# Variants of a helical minibinder against a bacterial NUDIX hydrolase

The surface that the binder covered on this bacterial NUDIX hydrolase ran from a helix, across exposed strands, to a proline-containing loop. It combined small hydrophobic patches and accessible backbone with several acidic side chains. The 92-residue minibinder faced it with helices 1 and 3. All structures and changes in binding described here were predicted by computation, and none was observed experimentally.

Target sequence: MSPPPPQVCVGAVAVDDERLLLVRRGRGPAQGLWSVPGGRVEAGETLAEAVVRELAEETGIEGVCGELIDWVERVGPDHHFVILDFAVQVLAPTGTPQAGDDAAEAAWVPLDEVAGLALVDGLAELLHAHHIIDVIV

Starting binder sequence: MSLSEKKAYLKKFIRVAQEFMARINRAIREVPKEYVGLVLKVKAVGEKLLNSLQNQKAEDIDVEAYRKDLIDLMRYLQNTLFDIAYRVWAAQ

Predicted structure:
Amino acid sequence: MSPPPPQVCVGAVAVDDERLLLVRRGRGPAQGLWSVPGGRVEAGETLAEAVVRELAEETGIEGVCGELIDWVERVGPDHHFVILDFAVQVLAPTGTPQAGDDAAEAAWVPLDEVAGLALVDGLAELLHAHHIIDVIV
Amino acid sequence: MSLSEKKAYLKKFIRVAQEFMARINRAIREVPKEYVGLVLKVKAVGEKLLNSLQNQKAEDIDVEAYRKDLIDLMRYLQNTLFDIAYRVWAAQ
Repeated sequence: MSPPPPQVCVGAVAVDDERLLLVRRGRGPAQGLWSVPGGRVEAGETLAEAVVRELAEETGIEGVCGELIDWVERVGPDHHFVILDFAVQVLAPTGTPQAGDDAAEAAWVPLDEVAGLALVDGLAELLHAHHIIDVIV
Repeated sequence: MSLSEKKAYLKKFIRVAQEFMARINRAIREVPKEYVGLVLKVKAVGEKLLNSLQNQKAEDIDVEAYRKDLIDLMRYLQNTLFDIAYRVWAAQ
């Protein structure tokens, strides 16, 4: 069998007031785990457009796509994701995010508390490697 | 929109503009000297926007207009840095 083709995904790393915007997944194999907002790039979208769209859909937060921070690959028997994570600047006052239909929760998490959450695999390491958080548990 | 909300947006927009100015100033230090002038044009736009925000009375703020201005400033910076990167690559 041929492996599935790569799919391009984006993630939004939004830090505001020493807090990181995170969503807790409500469905699928990552159910209950925290990740950055994000998802698949749609046909006709740029990466920056996808980041801003996913951020708004999953959290109700408006932002501007900044620099690429890093990328990761998720490869398995039924998936192949290339995930590009971008810094995002928030354009609204810090307020309660509103989880989209496919997320159980969205929250601004203090940076020093992020490592204590049940994060999706590899996220804590990525954030630490780029000096977004100081601690891995 | 309440006055409290307008004050919160104004405070946020000033902070965002200051962060963009910091990024612009960093770019000026990092790009090759022959291209600094391109980033200085972005800096001029950013300075005008920050000054406008710093003199804005909260009760009179046009939130949507400033949101657009901040988005446009970030795009201007990104497009300028991409153009510089392309010029550096093309000159090799």

Each mutant was made from, and compared with, the best design so far, called the parent. Target residues are identified as such, and all others belong to the binder.

## The periphery and the loop beside helix 1

The mutant I28L/S52E altered one position in helix 1 and one in helix 2, neither in steady contact with the target. It was expected to make little difference to binding. The new side chains also lacked lasting contacts, which probably explained the result, and the starting design remained the parent.

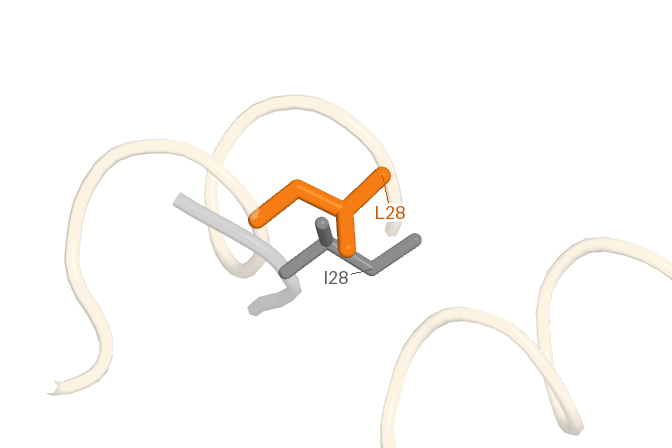
I28L, with the old side chain gray and the new one orange; target residues, blue in other close-ups, are too distant to be drawn. These views use one predicted model apiece and draw its polar contacts as dashes; some don't hold up in repeat predictions, and the text doesn't count them.

In K12V/R67Y, the original K12 formed a salt bridge with target D16 and lay against target V90 and A92, while R67 paired with target E62. The mutations were expected to hurt binding severely. No reliable bound arrangement emerged, so the loss of two ion pairs was only a possible explanation.

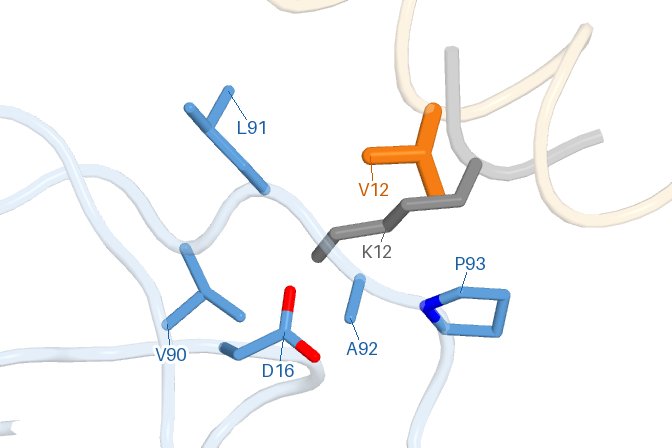
K12V beside target D16 and V90 to P93.

Y9L/R67A replaced the tyrosine resting on target A92 and P93, along with the arginine partner of target E62. This pair, too, was predicted to hurt greatly. The binder could not be placed with confidence, leaving no contacts from which to apportion the effect.

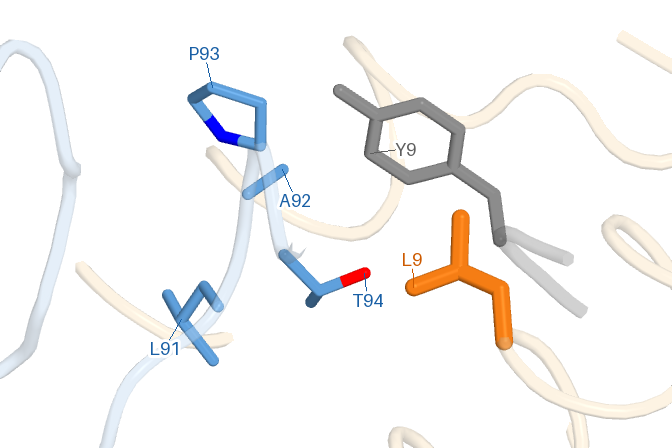
Y9L beside target L91, A92, P93 and T94.

K12M/V16Y changed the lysine that bridged to target D16 and the valine that touched target Q89 and L91. Modelled binding was badly hurt, and the complex was poorly defined. Methionine cannot form a salt bridge, and tyrosine may have been too large for the valine's space, but these effects were not separated.

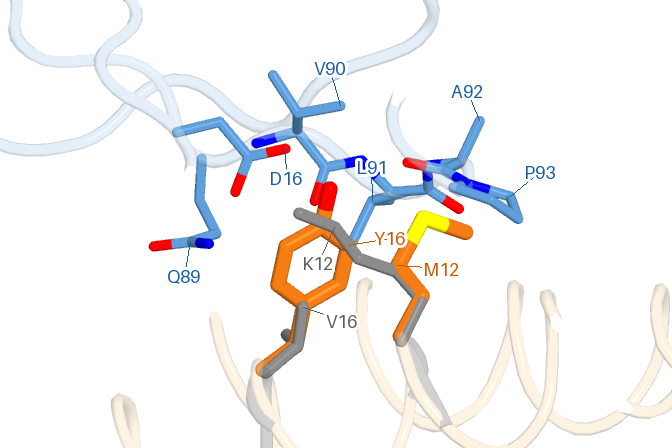
K12M/V16Y laid onto the parent's pose, with target D16 and Q89 to P93.

Y9A/R15E removed the ring lying on target A92 and P93 and reversed the charge of R15, which had no steady partner. The combination was expected to hurt considerably. Again no dependable pose was found. Lost loop packing or added negative charge near an acidic surface could have contributed.

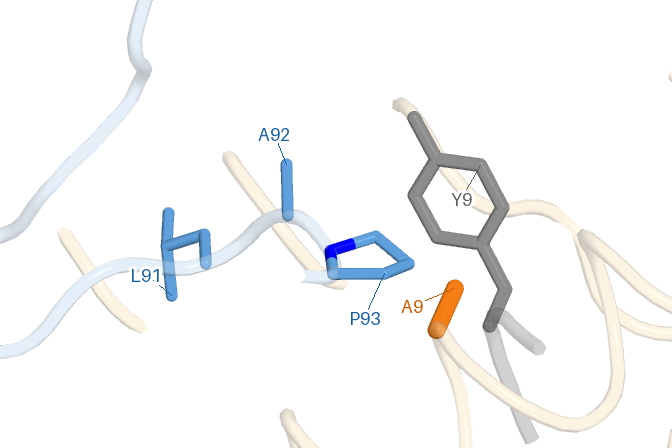
Y9A next to target L91, A92 and P93.

## The strand backbone and the acidic side chains

R67K/M74S altered two residues of helix 3, the arginine paired with target E62 and the methionine lying on target V64. It was expected to help binding and became the parent. K67 kept the salt bridge, S74 formed a hydrogen bond to the backbone of target C65, and I71 now reached target V64. A small hydroxyl side chain plausibly suited this exposed backbone, although neither mutation was tested alone.

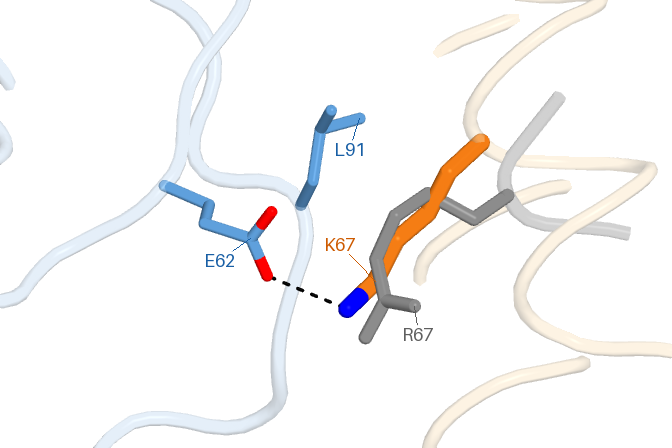
R67K with target E62 and L91.

In this parent, K12 bridged to target D16 and touched target L91 and A92, while K67 bridged to target E62. Replacing both, in K12R/K67Q, was expected to hurt. R12 retained its salt bridge and added hydrogen bonds to the backbone of target V90 and A92, and R15 also paired with target D16. Q67 exchanged the ion pair for a hydrogen bond to the backbone of target L91. With so much gained, the contacts did not readily explain the decline.

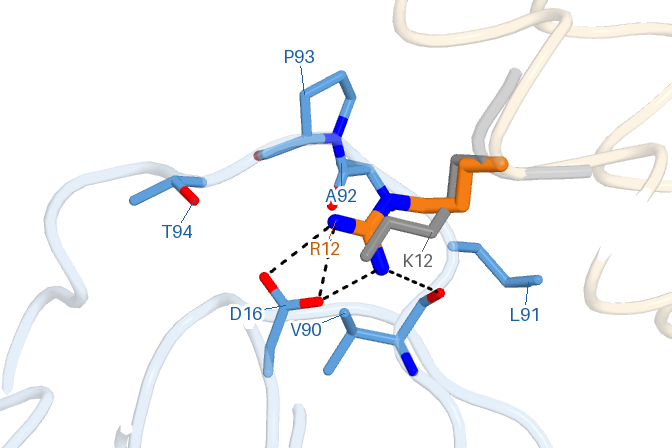
K12R among target D16 and V90 to T94.

E19D/K67A shortened a glutamate that only grazed target Q89 and removed the lysine paired with target E62. The prediction was that this would hurt binding substantially. D19 formed a hydrogen bond to target Q89, but A67 scarcely reached the target. Elsewhere, K12 left target A92 and R23 lost its salt bridge with target E67. These distant losses suggested a shift of the whole binder, which may have mattered more than either local change.

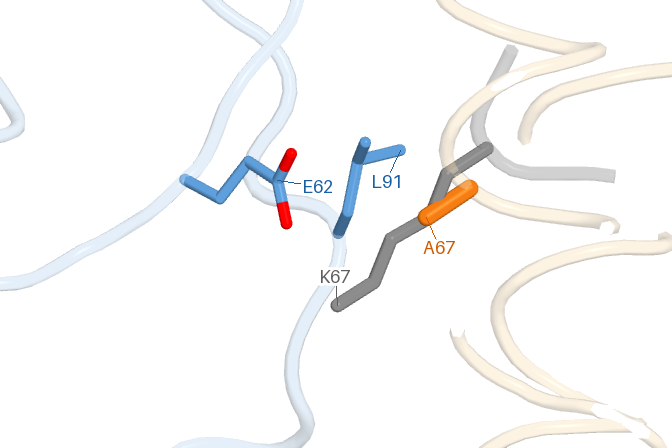
K67A near target E62 and L91.

## The target helix and the hydrophobic centre

E19D/R75I combined the same shortening near target Q89 with replacement of an arginine that only brushed target E49. This mutant was expected to help greatly, and both mutations were carried forward. D19 hydrogen-bonded to target Q89, and I75 settled against target A48 and E49. F13 gained contact with target L91 and V16 moved from target Q89 to target V64, although E64 came close to the like-charged target E62. Isoleucine probably covered the target helix better than a flexible, charged arginine, but its contribution was not isolated.

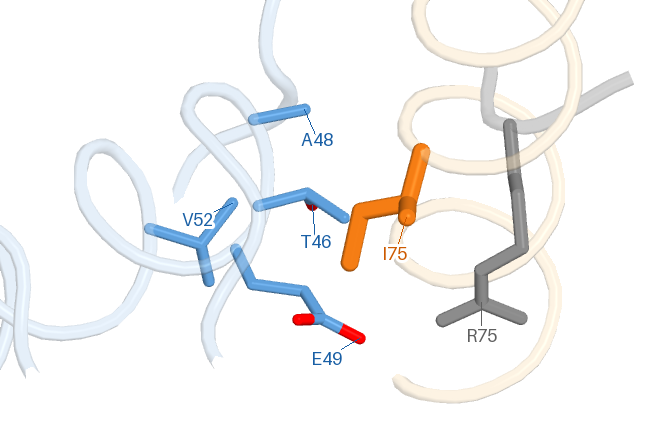
R75I facing target T46, A48, E49 and V52.

E64R/I75F reversed the charge next to target E62 and enlarged the residue on target A48 and E49. Together the mutations were expected to hurt. R64 found no steady partner, while F75 kept the helix contacts and extended to target V52. However, S74 lost its hydrogen bond to target C65 and V16 left target V64, suggesting that the ring may have propped the binder away from the strand.

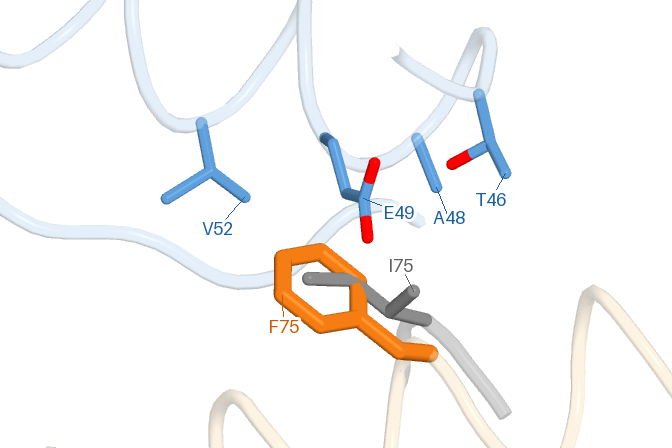
I75F with target T46, A48, E49 and V52.

F13V/I71L changed two residues that touched target L91, with I71 also contacting target V52. Although both stayed hydrophobic, predicted binding was severely hurt. V13 hardly reached target L91, L71 kept only target V52, and both A8 and Y9 lost target P93. The likely lesson was that enclosing target L91 depended on side-chain size and shape as well as hydrophobicity.

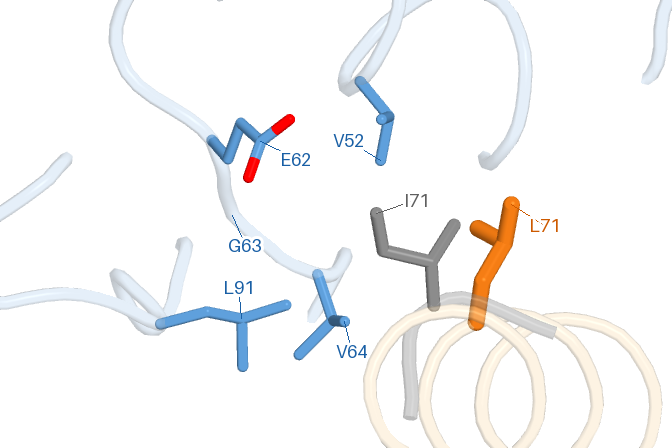
I71L among target V52, E62, G63, V64 and L91.

## The loop and the edges of the site

Y9L/D19E replaced the ring on target A92 and P93 and lengthened the aspartate bonded to target Q89. It was expected neither to help nor to hurt, and the parent was retained. L9 still touched target A92 and E19 kept the hydrogen bond, although positions 8 and 9 no longer met target P93. Either acid thus seemed adequate at position 19, which pointed toward R75I as the main source of the earlier gain.

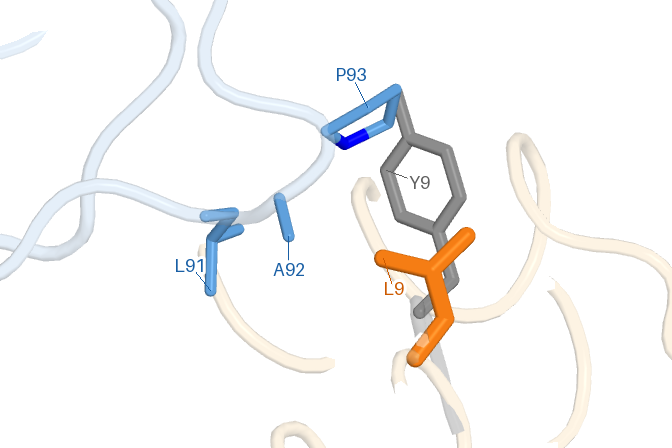
Y9L alongside target L91, A92 and P93.

Y9F/Q78H removed the hydroxyl from the tyrosine on target A92 and P93 and replaced the glutamine lying against target A48 and F86. The pair was expected to hurt binding. Both new residues kept those partners, but V16, R23 and S74 lost packing against target V64, E67 and C65, respectively. The rigid histidine might have disturbed the fit along the strand, though a role for the missing hydroxyl could not be excluded.

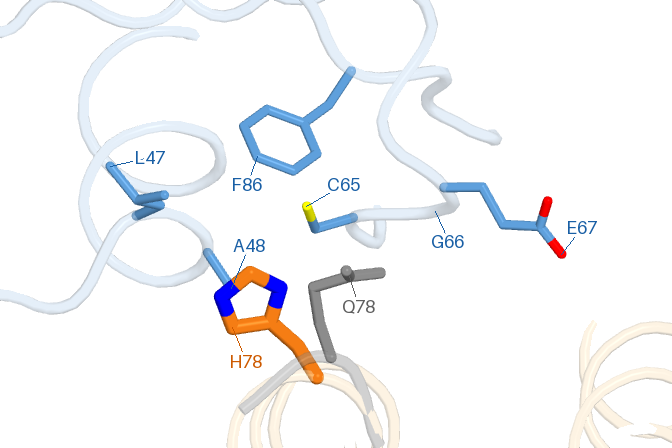
Q78H with target L47, A48, C65 to E67 and F86.

K12R/K67A returned to the lysines that bridged to target D16 and E62, both of which also touched target L91. This combination was expected to help, and it became the parent. R12 kept the salt bridge, hydrogen-bonded to the backbone of target V90 and A92, and lay against target L91 and P93. A67 made little contact, but I71 reached target E62, and E64 no longer sat close to that acid.

Arginine can donate hydrogen bonds in several directions, which plausibly suited the loop, and reduced repulsion may have offset the lost ion pair. Each mutation had earlier appeared in a poorer mutant, however, so the benefit apparently depended on their pairing or on the parent now carrying I75.

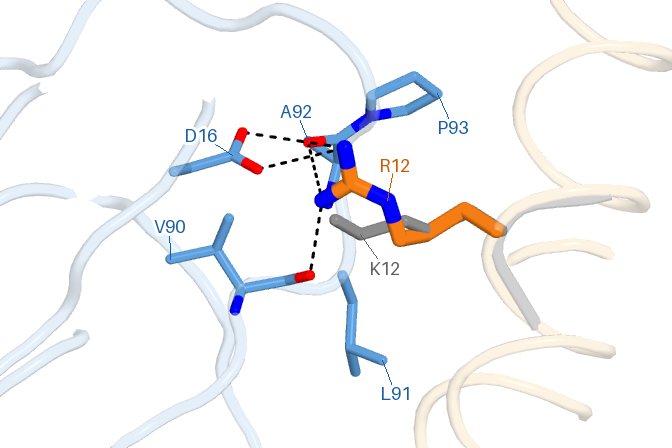
K12R with target D16, V90, L91, A92 and P93.

R23Q/R26T removed two arginines that formed salt bridges with target E67, of which R23 also touched target G66. Binding was expected to remain about the same, and the parent was kept. Neither replacement held a steady contact, while Q78 shifted from target F86 to target C65 and G66. These ion pairs probably contributed little, as is common where water competes for charged groups.

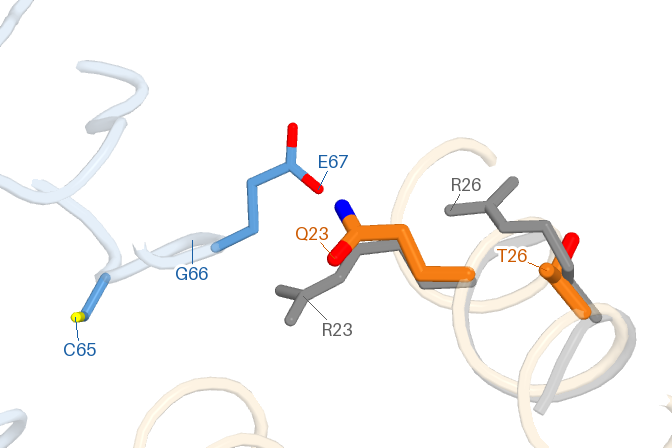
R23Q/R26T opposite target C65, G66 and E67.

R12V/I71T replaced the arginine bonded to target D16 and the loop backbone, together with the isoleucine contacting target V52, E62 and L91. The substitutions were predicted to hurt. V12 still touched target L91 and P93 but made none of the polar interactions, and T71 retained only target V52. Either the lost bonds or the thinner cover of target L91 could have been responsible.

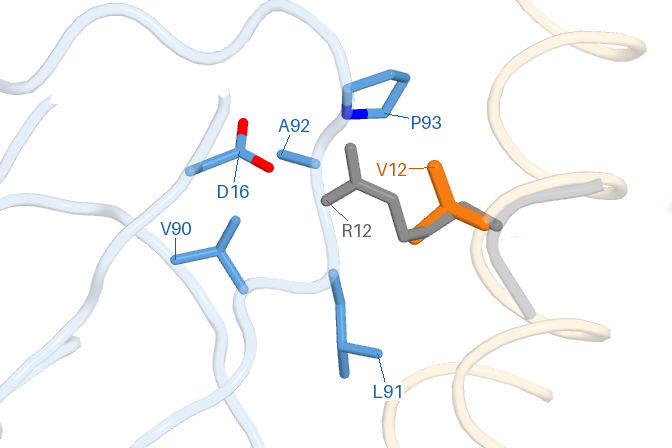
R12V near target D16 and V90 to P93.

## Along the exposed strands

F13Y/S74N added a hydroxyl to the ring on target L91 and enlarged the serine that touched target V64 and bonded to the backbone of target C65. It was expected to hurt markedly. Both replacements preserved these contacts, so their immediate partners did not explain the result. Elsewhere, V16 lost target V64 and R23 lost target G66 and E67. The added bulk may have displaced helix 1, or the new polar groups may have been costly to bury.

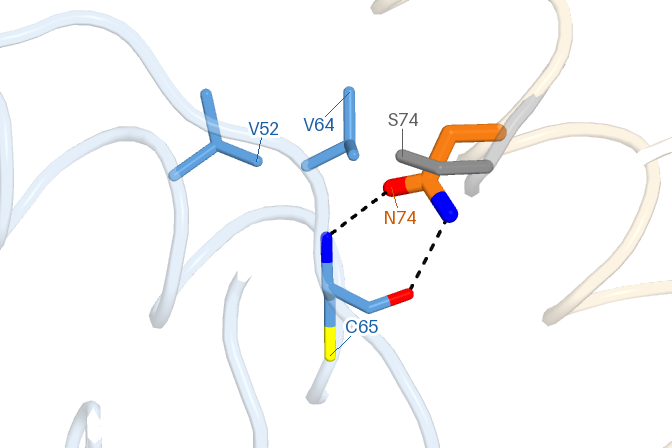
S74N beside target V52, V64 and C65.

In R23P/S74T, the original arginine contacted target G66 and E67, and the serine sat against target V64 and C65. The mutations hurt predicted binding. P23 only skimmed target E67, and T74 touched target V64 without the backbone hydrogen bond. V16 and F20 also lost target V64, and D19 lost its bond to target Q89. Since R23 had seemed dispensable, distortion of helix 1 by proline or a poor fit of the branched threonine was likelier than an effect of the missing charge.

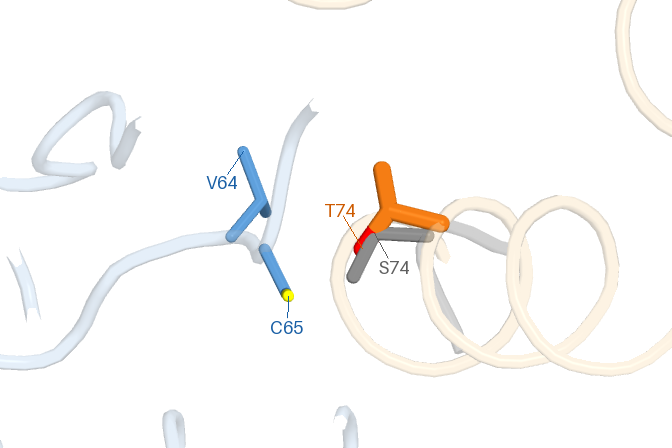
S74T against target V64 and C65.

F20M/F82L replaced the phenylalanines resting on target V64 and F86, respectively. No appreciable change in binding was expected, and the mutant was not carried forward. M20 made only glancing contact with target V64, as did L82 with target L47, suggesting that neither ring was essential.

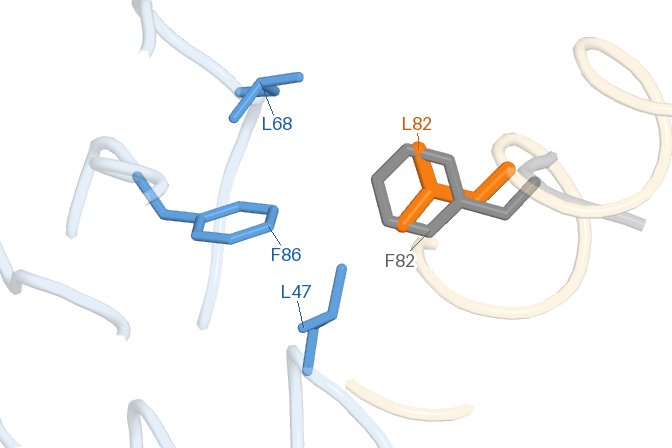
F82L near target L47, L68 and F86.

## The complete interface

The best design was the K12R/K67A mutant, which differed from the starting sequence by K12R/E19D/R67A/M74S/R75I. Together these mutations were expected to help binding greatly, and the interface was modelled with confidence.

Final binder sequence: MSLSEKKAYLKRFIRVAQDFMARINRAIREVPKEYVGLVLKVKAVGEKLLNSLQNQKAEDIDVEAYAKDLIDLSIYLQNTLFDIAYRVWAAQ

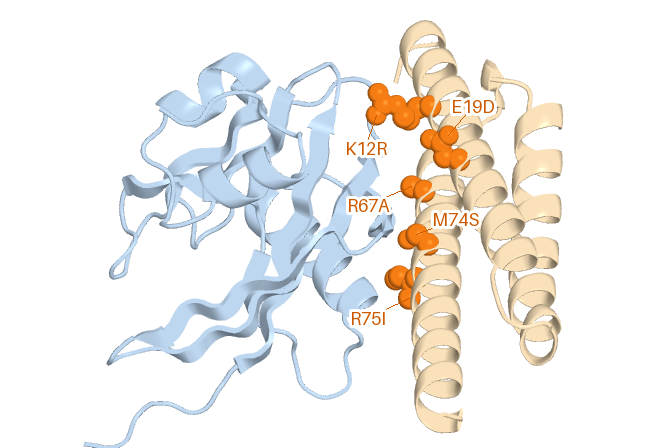
The final complex, with the target pale blue, the binder pale orange and the side chains that differ from the start shown as orange spheres.

The predictions favored a closely fitted hydrophobic centre, with F13, V16 and I71 around target L91 and a medium-sized aliphatic residue, I75, on target A48, E49 and V52. They also favored polar groups matched to exposed backbone: a small serine at position 74 for target C65, and a long basic residue at position 12 for target D16, with arginine also reaching the loop backbone. The computed interface tolerated either acid at position 19, leucine at 9 in a later parent, and loss of the arginines at 23 and 26 or the rings at 20 and 82. The value of a positive charge at 67 depended on context.

Because the mutations came in pairs, these preferences remained inferences. On that basis, the predictions favored avoiding an uncharged residue at 12, smaller or more polar residues at 13, substitutes for isoleucine at 71, added bulk at 16 or 74, an aromatic ring at 75, and proline within helix 1.